Mutations in a minibinder against Staphylococcus aureus SAS0884

The starting design is a helical minibinder of 64 residues, modelled against a patch of strands and loops on the putative phosphoesterase SAS0884 from Staphylococcus aureus. Every statement about binding derives from a prediction of the interface, so structures and outcomes alike are computed, not measured.

Target sequence: MILGLALIPSKSFQEAVDSYRKRYDKQYSRIKPHVTIKAPFEIEDGDLDSVIEQVRARINGIPAVEVHATKASSFKPTNNVIYFKVAKTDDLEELFNRFNGEDFYGEAEHVFVPHFTIAQGLSSQEFEDIFGQVALAGVDHKEIIDELTLLRFDDDEDKWKVIETFKLA

Starting design: LARYQELGVSEEEARAYAERIQELRNGDPEQAEYIFEWLVREAEKFNTREEYIAFLEQLIREGQ

Structure prediction before any mutation:
Amino acid sequence: MILGLALIPSKSFQEAVDSYRKRYDKQYSRIKPHVTIKAPFEIEDGDLDSVIEQVRARINGIPAVEVHATKASSFKPTNNVIYFKVAKTDDLEELFNRFNGEDFYGEAEHVFVPHFTIAQGLSSQEFEDIFGQVALAGVDHKEIIDELTLLRFDDDEDKWKVIETFKLA
Amino acid sequence: LARYQELGVSEEEARAYAERIQELRNGDPEQAEYIFEWLVREAEKFNTREEYIAFLEQLIREGQ
């Protein structure tokens, strides 16, 4: 099975982000607005309970995290993704590091850039048409997220499904 | 040696390109490291220094 770990924002912020994602994110219907903590990783189906216990142990002592979306940005030139940048606090970085060492289904492929994806799957022309408007509208949103969410990809529904949540201190 | 270094681009040079690319796109300093990692991986697509440098210079031109 394919799993991932993410922070899920408040319903009100999900709605705000989804006002963009509906129009501009090719993956809109597959996953809610989120900050990725652990990119998709594969496990044997029989290992799920062990993974849940490992996640529970690894979050021990990590407080609820501040998520502060501070501006619209992009990953250009690496790709045509538009995102809301999240301020990288010490607690958020510690949470990321707990799941991205060699001992938990591999190291991260990329340096940690916490974000909410707004638009993806864009051609270069689509990017040029959209980015200026999103950047001008901007964002300034701050909340405390007190749960880490474990997601499983459901092949039949073509969607990520919440299967467990873990309380942060 | 990593592929980009085999193509004759030092780490210092590659980081300078990444920083310039980030600045031209009004990104923040954390993006420079992300871009550097990407430039390092993109070197796998090129056979010669001249091809790789042309790619790096094109990224600068496109950001201006």

The binder's third helix supplies much of the contact. Its Tyr34 lies among target Phe75, Thr78, His110, Val111 and Val113, with Glu33, Glu37 and Arg41 along the target loop bearing His110 and Val111. Binder Ile21, Arg25, Ile35, Trp38 and Leu59 gather around target Pro77. On the strands, binder Asp28 forms a salt bridge with target Lys85, and binder Gln31 hydrogen bonds to target Ser73, Tyr83 and the Ser74 backbone. All mutations are in the binder, and each variant is built on and compared with the best design so far, called the working design.

1. The mutation is serine in place of Gly27, and the predicted hold on the target is looser. Gly27 sits in a binder loop and only grazes target Lys71. The serine variant cannot be placed on the target with confidence, so its contacts offer no explanation. The starting design remains the working design.

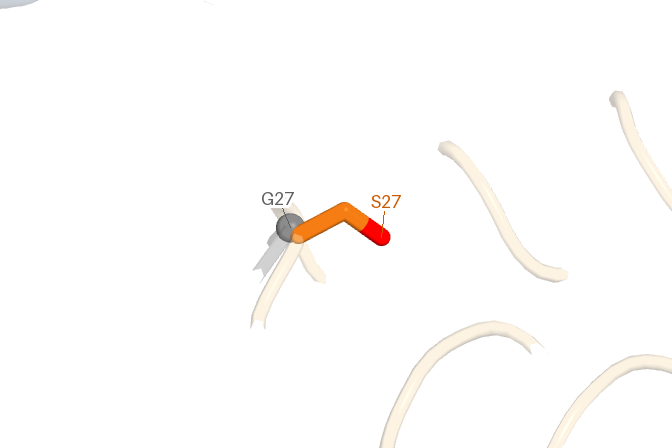
Serine (orange) in place of binder Gly27 (gray), with no target residue, blue in these close-ups, near enough to be drawn. The close-ups each come from a single predicted structure, whose polar contacts are dashed; a bond that most other predictions lack is treated as absent in the text.

2. Given valine in place of Ala14 and tyrosine in place of Arg25, the binder is expected to bind better. Both lie in the second helix, where position 14 makes no steady target contact before or after. Tyr25 rests against target Lys76 and Pro77, as the arginine does. Binder Asn26 gains a hydrogen bond to the target Lys76 backbone, while binder Gln31, Tyr34 and Ile35 lose contact with target Ser73, Val111 and Pro77, respectively. An aromatic ring plausibly suits the proline, but neither mutation is tested alone. Both are carried forward.

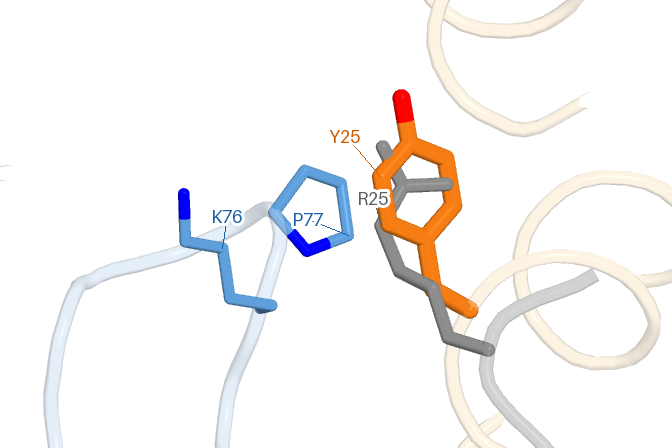
Tyrosine in place of binder Arg25, with target Lys76 and Pro77.

3. Computationally, the binder carrying phenylalanine in place of Glu37 binds comparably to the working design. In the third helix, Glu37 leans on target Val111 and hydrogen bonds to its backbone. Phenylalanine keeps only the packing, and binder Tyr34 regains contact with the same valine. Added nonpolar contact may offset the lost bond. Glu37 stays.

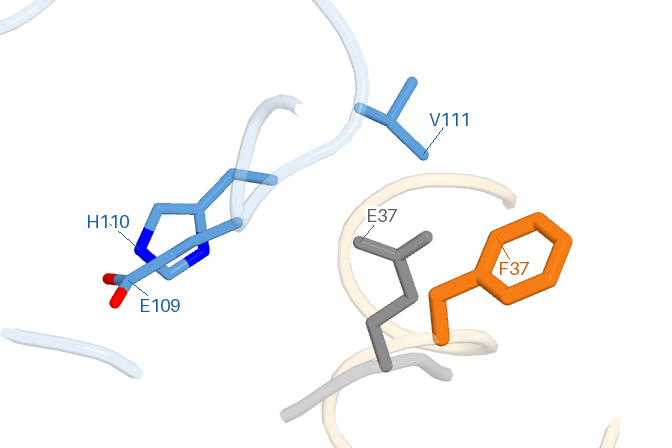
Phenylalanine in place of binder Glu37, with target Glu109, His110 and Val111.

4. Isoleucine in place of Tyr25, together with valine in place of Leu59, greatly weakens predicted affinity. In the working design, Tyr25 and Leu59 converge on target Pro77 from the second and fourth helices. The variant has no reliably modelled position on the target. Shorter, beta-branched side chains may enclose the proline poorly or suit their helices less well, but the loss cannot be assigned to either mutation. Neither is kept.

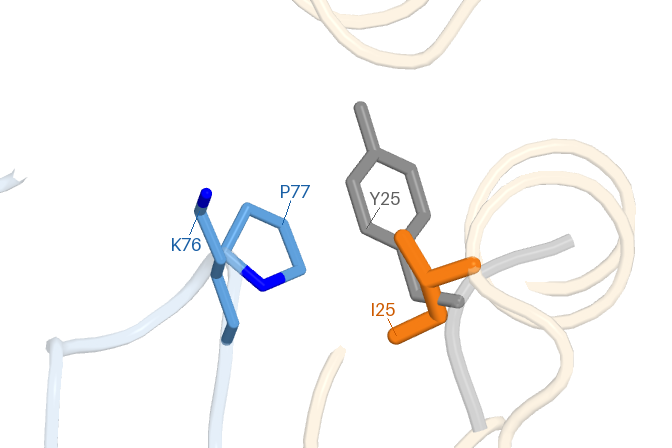
Isoleucine in place of binder Tyr25, with target Lys76 and Pro77.

5. Consider histidine in place of Tyr25, which leaves predicted binding about the same. Histidine lies against target Lys76 and Pro77 just as tyrosine does. This suggests that a smaller flat ring covers the surface adequately and that the tyrosine hydroxyl is dispensable. The working design keeps Tyr25.

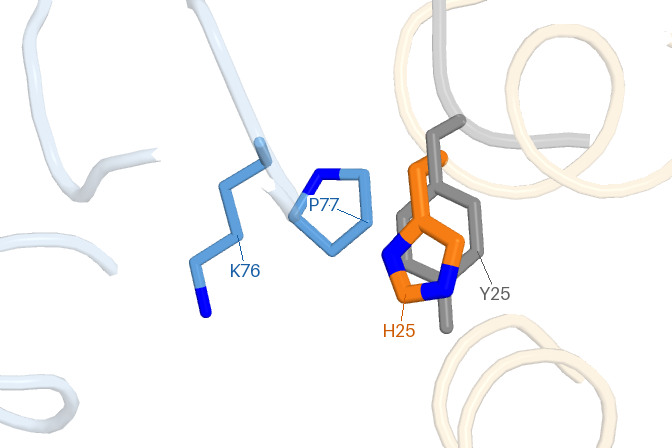
Histidine in place of binder Tyr25, with target Lys76 and Pro77.

6. Binding with tyrosine in place of Glu37 is predicted to be preserved. The ring keeps the packing against target Val111 but gives up the bond to its backbone. Binder Tyr34 also meets that valine, and binder Asn26 loses its bond to target Lys76. As with phenylalanine, the glutamate's hydrogen bond appears replaceable. The mutation is not adopted.

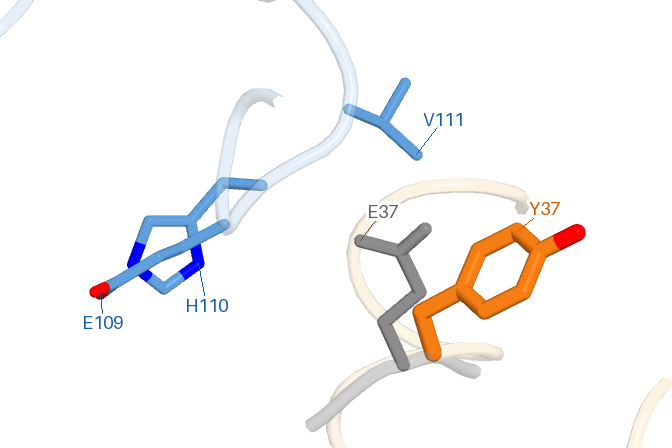
Tyrosine in place of binder Glu37, with target Glu109, His110 and Val111.

7. The mutations are phenylalanine in place of Glu30 and histidine in place of Trp38, and the predicted hold is far looser. In the working design's third helix, Glu30 forms a salt bridge with target Lys85, and Trp38 covers target Pro77 and Thr78. No dependable arrangement emerges for the variant. Losing the charge, shrinking the ring or both could be responsible, and both mutations are dropped.

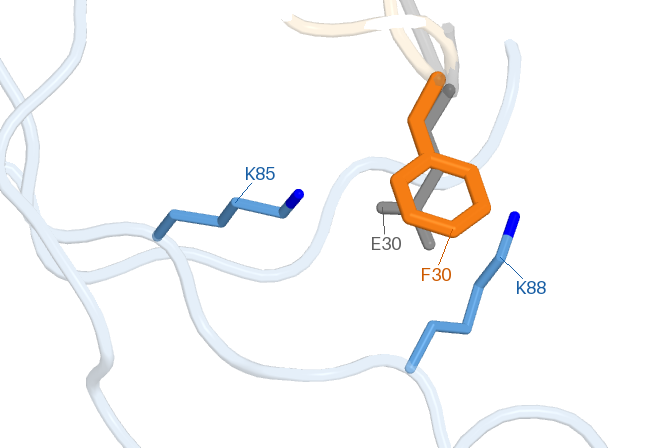
Phenylalanine in place of binder Glu30, with target Lys85 and Lys88.

8. Given aspartate in place of Glu30, the binder is expected to bind much as before. The shorter side chain still forms the salt bridge with target Lys85, probably because the flexible lysine can meet a carboxylate at either reach. Glu30 is retained.

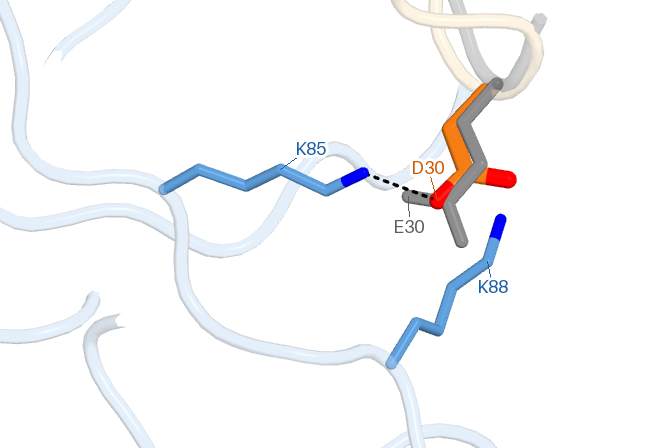
Aspartate in place of binder Glu30, with target Lys85 and Lys88.

9. Computationally, the binder carrying leucine in place of Asp28 binds less well than the working design. From the loop between the second and third helices, Asp28 both rests on target Lys85 and pairs with its charge. Leucine touches target Lys71 instead, and binder Asn26 loses its bond to the target Lys76 backbone. Nonpolar contact seems a poor substitute for the salt bridge, and Asp28 stays.

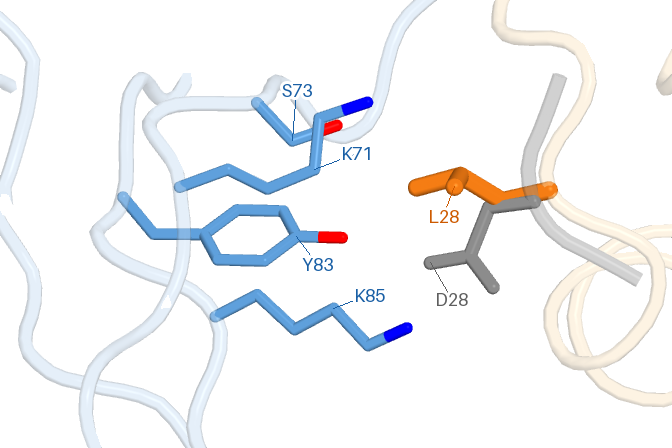
Leucine in place of binder Asp28, with target Lys71, Ser73, Tyr83 and Lys85.

10. Tyrosine in place of Asn26 weakens predicted affinity. At the end of the second helix, the asparagine's bond to the target Lys76 backbone gives way to packing against target Phe127 and Phe131 and a hydrogen bond to target Glu128. Binder Tyr25 adds a backbone bond to target Ser74, and binder Asp28 touches target Lys71. These gains do not explain the decline, though accommodating the bulky ring may carry a cost. Asn26 is retained.

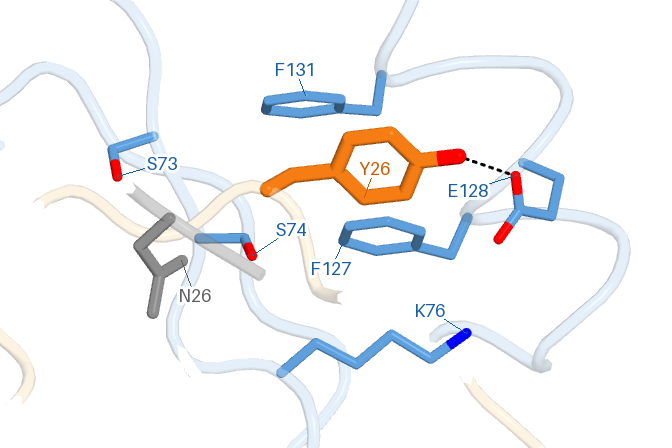
Tyrosine in place of binder Asn26, with target Ser74, Lys76, Phe127, Glu128 and Phe131.

11. Consider glutamine in place of Tyr34, which hurts predicted binding. The tyrosine spans two target loops, meeting Phe75 and Thr78 on one and His110 and Val113 on the other. Glutamine only brushes these residues, and binder Glu37 loses its bond to the target Val111 backbone. A slim polar side chain apparently cannot fill the space the ring occupies. Tyr34 stays.

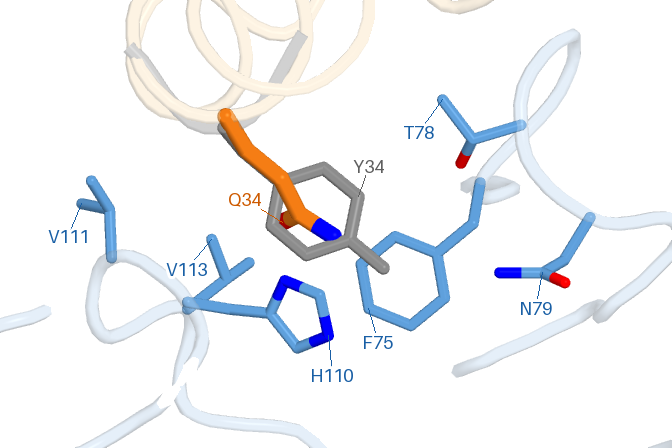
Glutamine in place of binder Tyr34, with target Phe75, Thr78, His110, Val111 and Val113.

12. Binding with aspartate in place of Gly27 is predicted to improve. Like glycine, the aspartate makes only glancing contact with target Lys71, but neighboring binder Asn26 gains a hydrogen bond to the target Ser74 backbone. Since serine fares worse here, merely replacing glycine is unlikely to be the cause. Negative charge near the lysine, or a loop shape particular to aspartate, may contribute. Asp27 joins the working design.

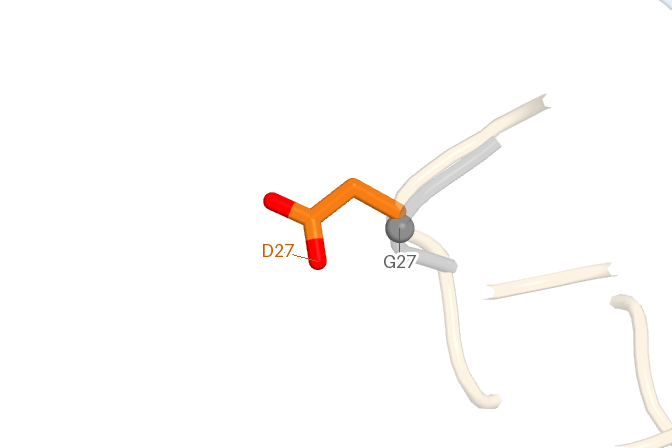
Aspartate in place of binder Gly27, with no target residue close enough to be drawn.

13. The mutation is leucine in place of Gln31, and the predicted hold is tighter. Glutamine's hydrogen bonds to target Tyr83 and the Ser74 backbone are exchanged for packing against target Phe75 and Val113. Binder Asp27 gains a salt bridge with target Lys71, while binder Asn26 loses its bonds to target Ser74 and Lys76. Covering nonpolar surface is plausibly worth more here than hydrogen bonds that compete with water. Leu31 is carried forward.

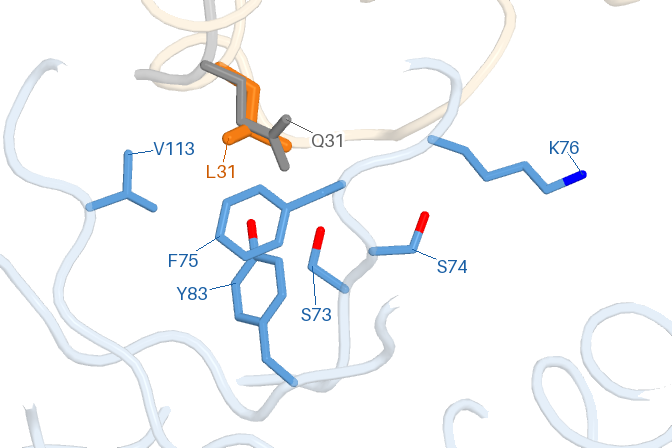
Leucine in place of binder Gln31, with target Ser74, Phe75, Tyr83 and Val113.

14. Given tyrosine in place of Asp28, the binder is expected to bind far worse. The ring lies against target Lys85 and Val113 but cannot form the salt bridge. Also lost are the backbone bond from binder Asp27 to target Lys71, the contact of binder Tyr34 with target Val113, and the bond from binder Arg41 to target His110. As with leucine, the missing charge is a likely cause, perhaps compounded by bulk. Asp28 stays.

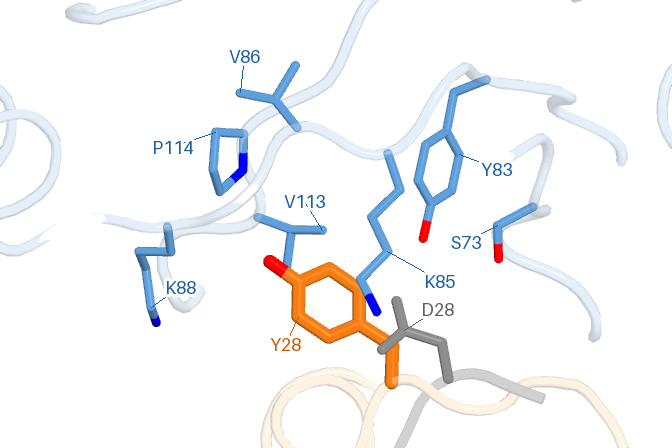
Tyrosine in place of binder Asp28, with target Tyr83, Lys85 and Val113.

15. Computationally, the binder carrying glycine in place of Ala16 binds comparably to the working design. Neither residue makes steady contact with the target from this second-helix position, which fits the neutral result, although binder Asn26 recovers its bond to the target Lys76 backbone. Ala16 is retained.

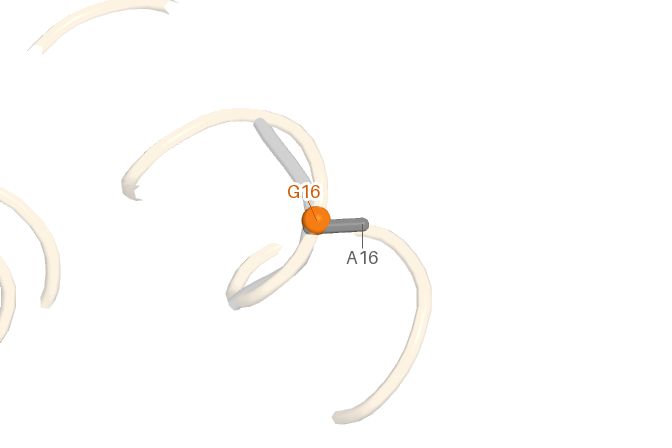
Glycine in place of binder Ala16, with no target residue close enough to be drawn.

16. Arginine in place of Ile21 weakens predicted affinity. Arginine still touches target Pro77, but binder Tyr25, one helical turn away, comes off target Lys76 and Pro77, and binder Asp27 loses its salt bridge. Renewed bonds from binder Asn26 to the target backbone, and contact between binder Ile35 and the proline, do not compensate. The long, charged side chain probably disturbs the nonpolar cluster. Ile21 stays.

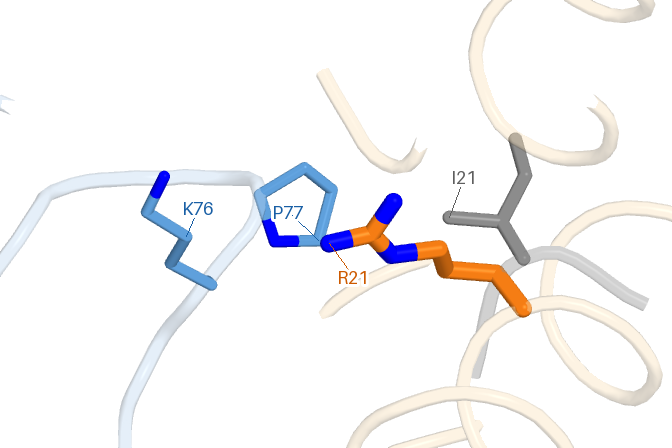
Arginine in place of binder Ile21, with target Lys76 and Pro77.

17. Consider methionine in place of Tyr25 with phenylalanine in place of Ile35, which together leave predicted binding about the same. Methionine keeps the contact with target Lys76 and Pro77, and phenylalanine settles against target Lys76, Pro77 and Thr78, which isoleucine only skims. Binder Asn26 regains its bonds to the target backbone, but binder Asp27 loses its salt bridge and binder Glu37 its bond to target Val111. Gains and losses may cancel, and neither mutation is adopted.

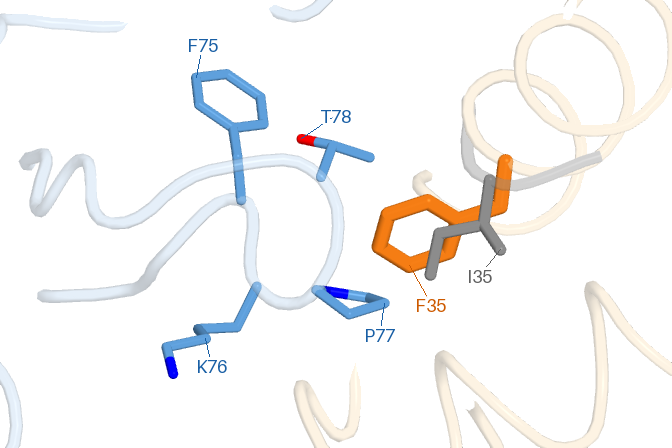
Phenylalanine in place of binder Ile35, with target Phe75, Lys76, Pro77 and Thr78.

18. Binding with methionine in place of Leu1 is predicted to improve. Neither residue steadily touches the target from the binder's amino terminus. Elsewhere, binder Asn26 regains its bonds to the backbone of target Ser74 and Lys76, and binder Asp27 loses its salt bridge with target Lys71. The contacts do not explain how the terminal residue brings about the gain. Met1 enters the working design.

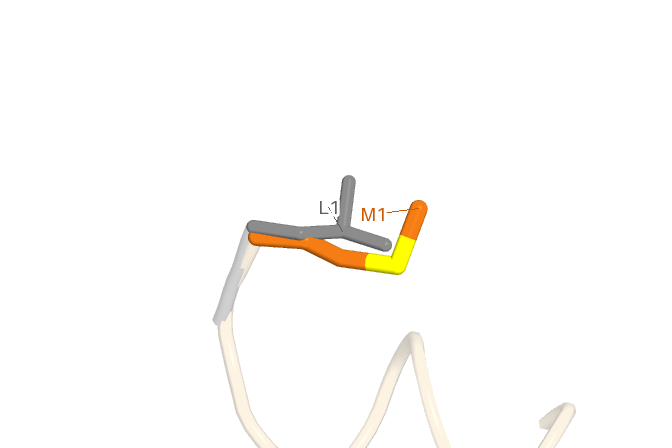
Methionine in place of binder Leu1, with no target residue close enough to be drawn.

19. The mutations are glutamate in place of Asp28 and glycine in place of Arg41, and the predicted hold is looser. Glutamate keeps the pairing with target Lys85 and adds a salt bridge to target Lys71 and a hydrogen bond to target Ser73. Glycine gives up arginine's faint contact with target Glu109 and His110. Binder Asp27 trades its backbone bond to target Lys71 for a salt bridge, binder Ile35 and Glu37 gain packing, and binder Asn26 and Tyr34 part from target Ser74 and Val113, respectively. The longer acid may shift the loop, or glycine may loosen the third helix, but the effects are not separated. Neither is kept.

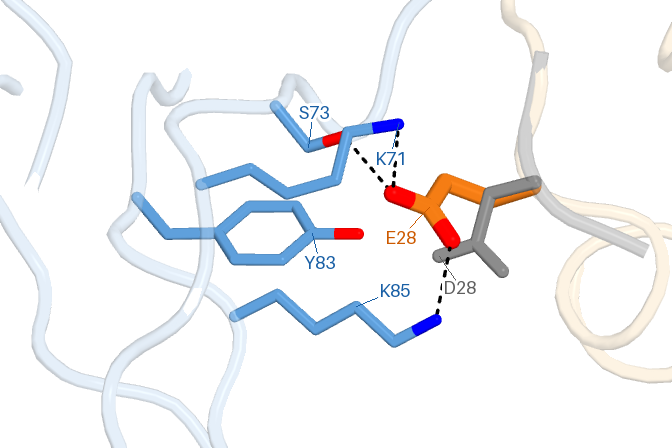
Glutamate in place of binder Asp28, with target Lys71, Ser73, Tyr83 and Lys85.

The best design overall is variant 18, which differs from the start by Met1, Val14, Tyr25, Asp27 and Leu31. It is predicted to bind far better than the starting design, and its interface is modelled with confidence.

Final design: MARYQELGVSEEEVRAYAERIQELYNDDPELAEYIFEWLVREAEKFNTREEYIAFLEQLIREGQ

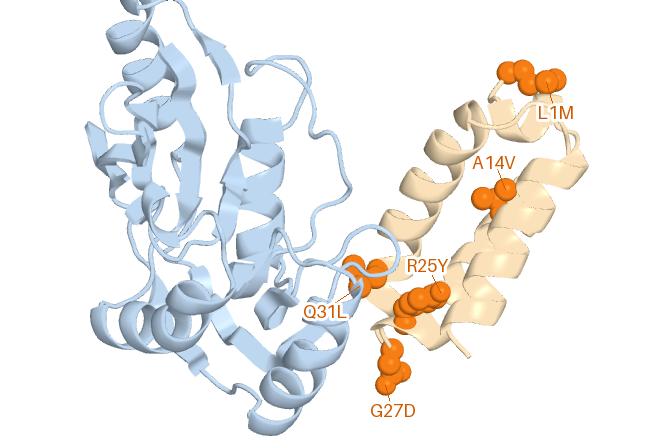
The whole final complex, with the target in pale blue, the binder in pale orange and the side chains that differ from the start as orange spheres.

The predictions favor a binder that covers the target's loops with nonpolar side chains. An aromatic ring at binder position 34 and leucine at 31 share target Phe75 and Val113, while binder Ile21, Tyr25, Trp38 and Leu59 surround target Pro77, though Trp38 and Leu59 are tested only in paired mutations. Position 25 also accepts histidine, or methionine when accompanied by Phe35. Position 37 does about equally well against target Val111 with glutamate, phenylalanine or tyrosine.

Toward the target's strands, the predictions favor compact polar and acidic side chains: aspartate at binder position 28 and either acid at 30 for target Lys85, aspartate at 27 near target Lys71, and asparagine at 26 for the target backbone. They disfavor leucine or tyrosine at 28, serine at 27, a bulky ring at 26, arginine at 21 and glutamine at 34, as well as the pairs Ile25 with Val59, Phe30 with His38, and Glu28 with Gly41. New contacts alone do not ensure better predicted binding, and every favored variant keeps both the packing around target Pro77 and the charge pairing with target Lys85.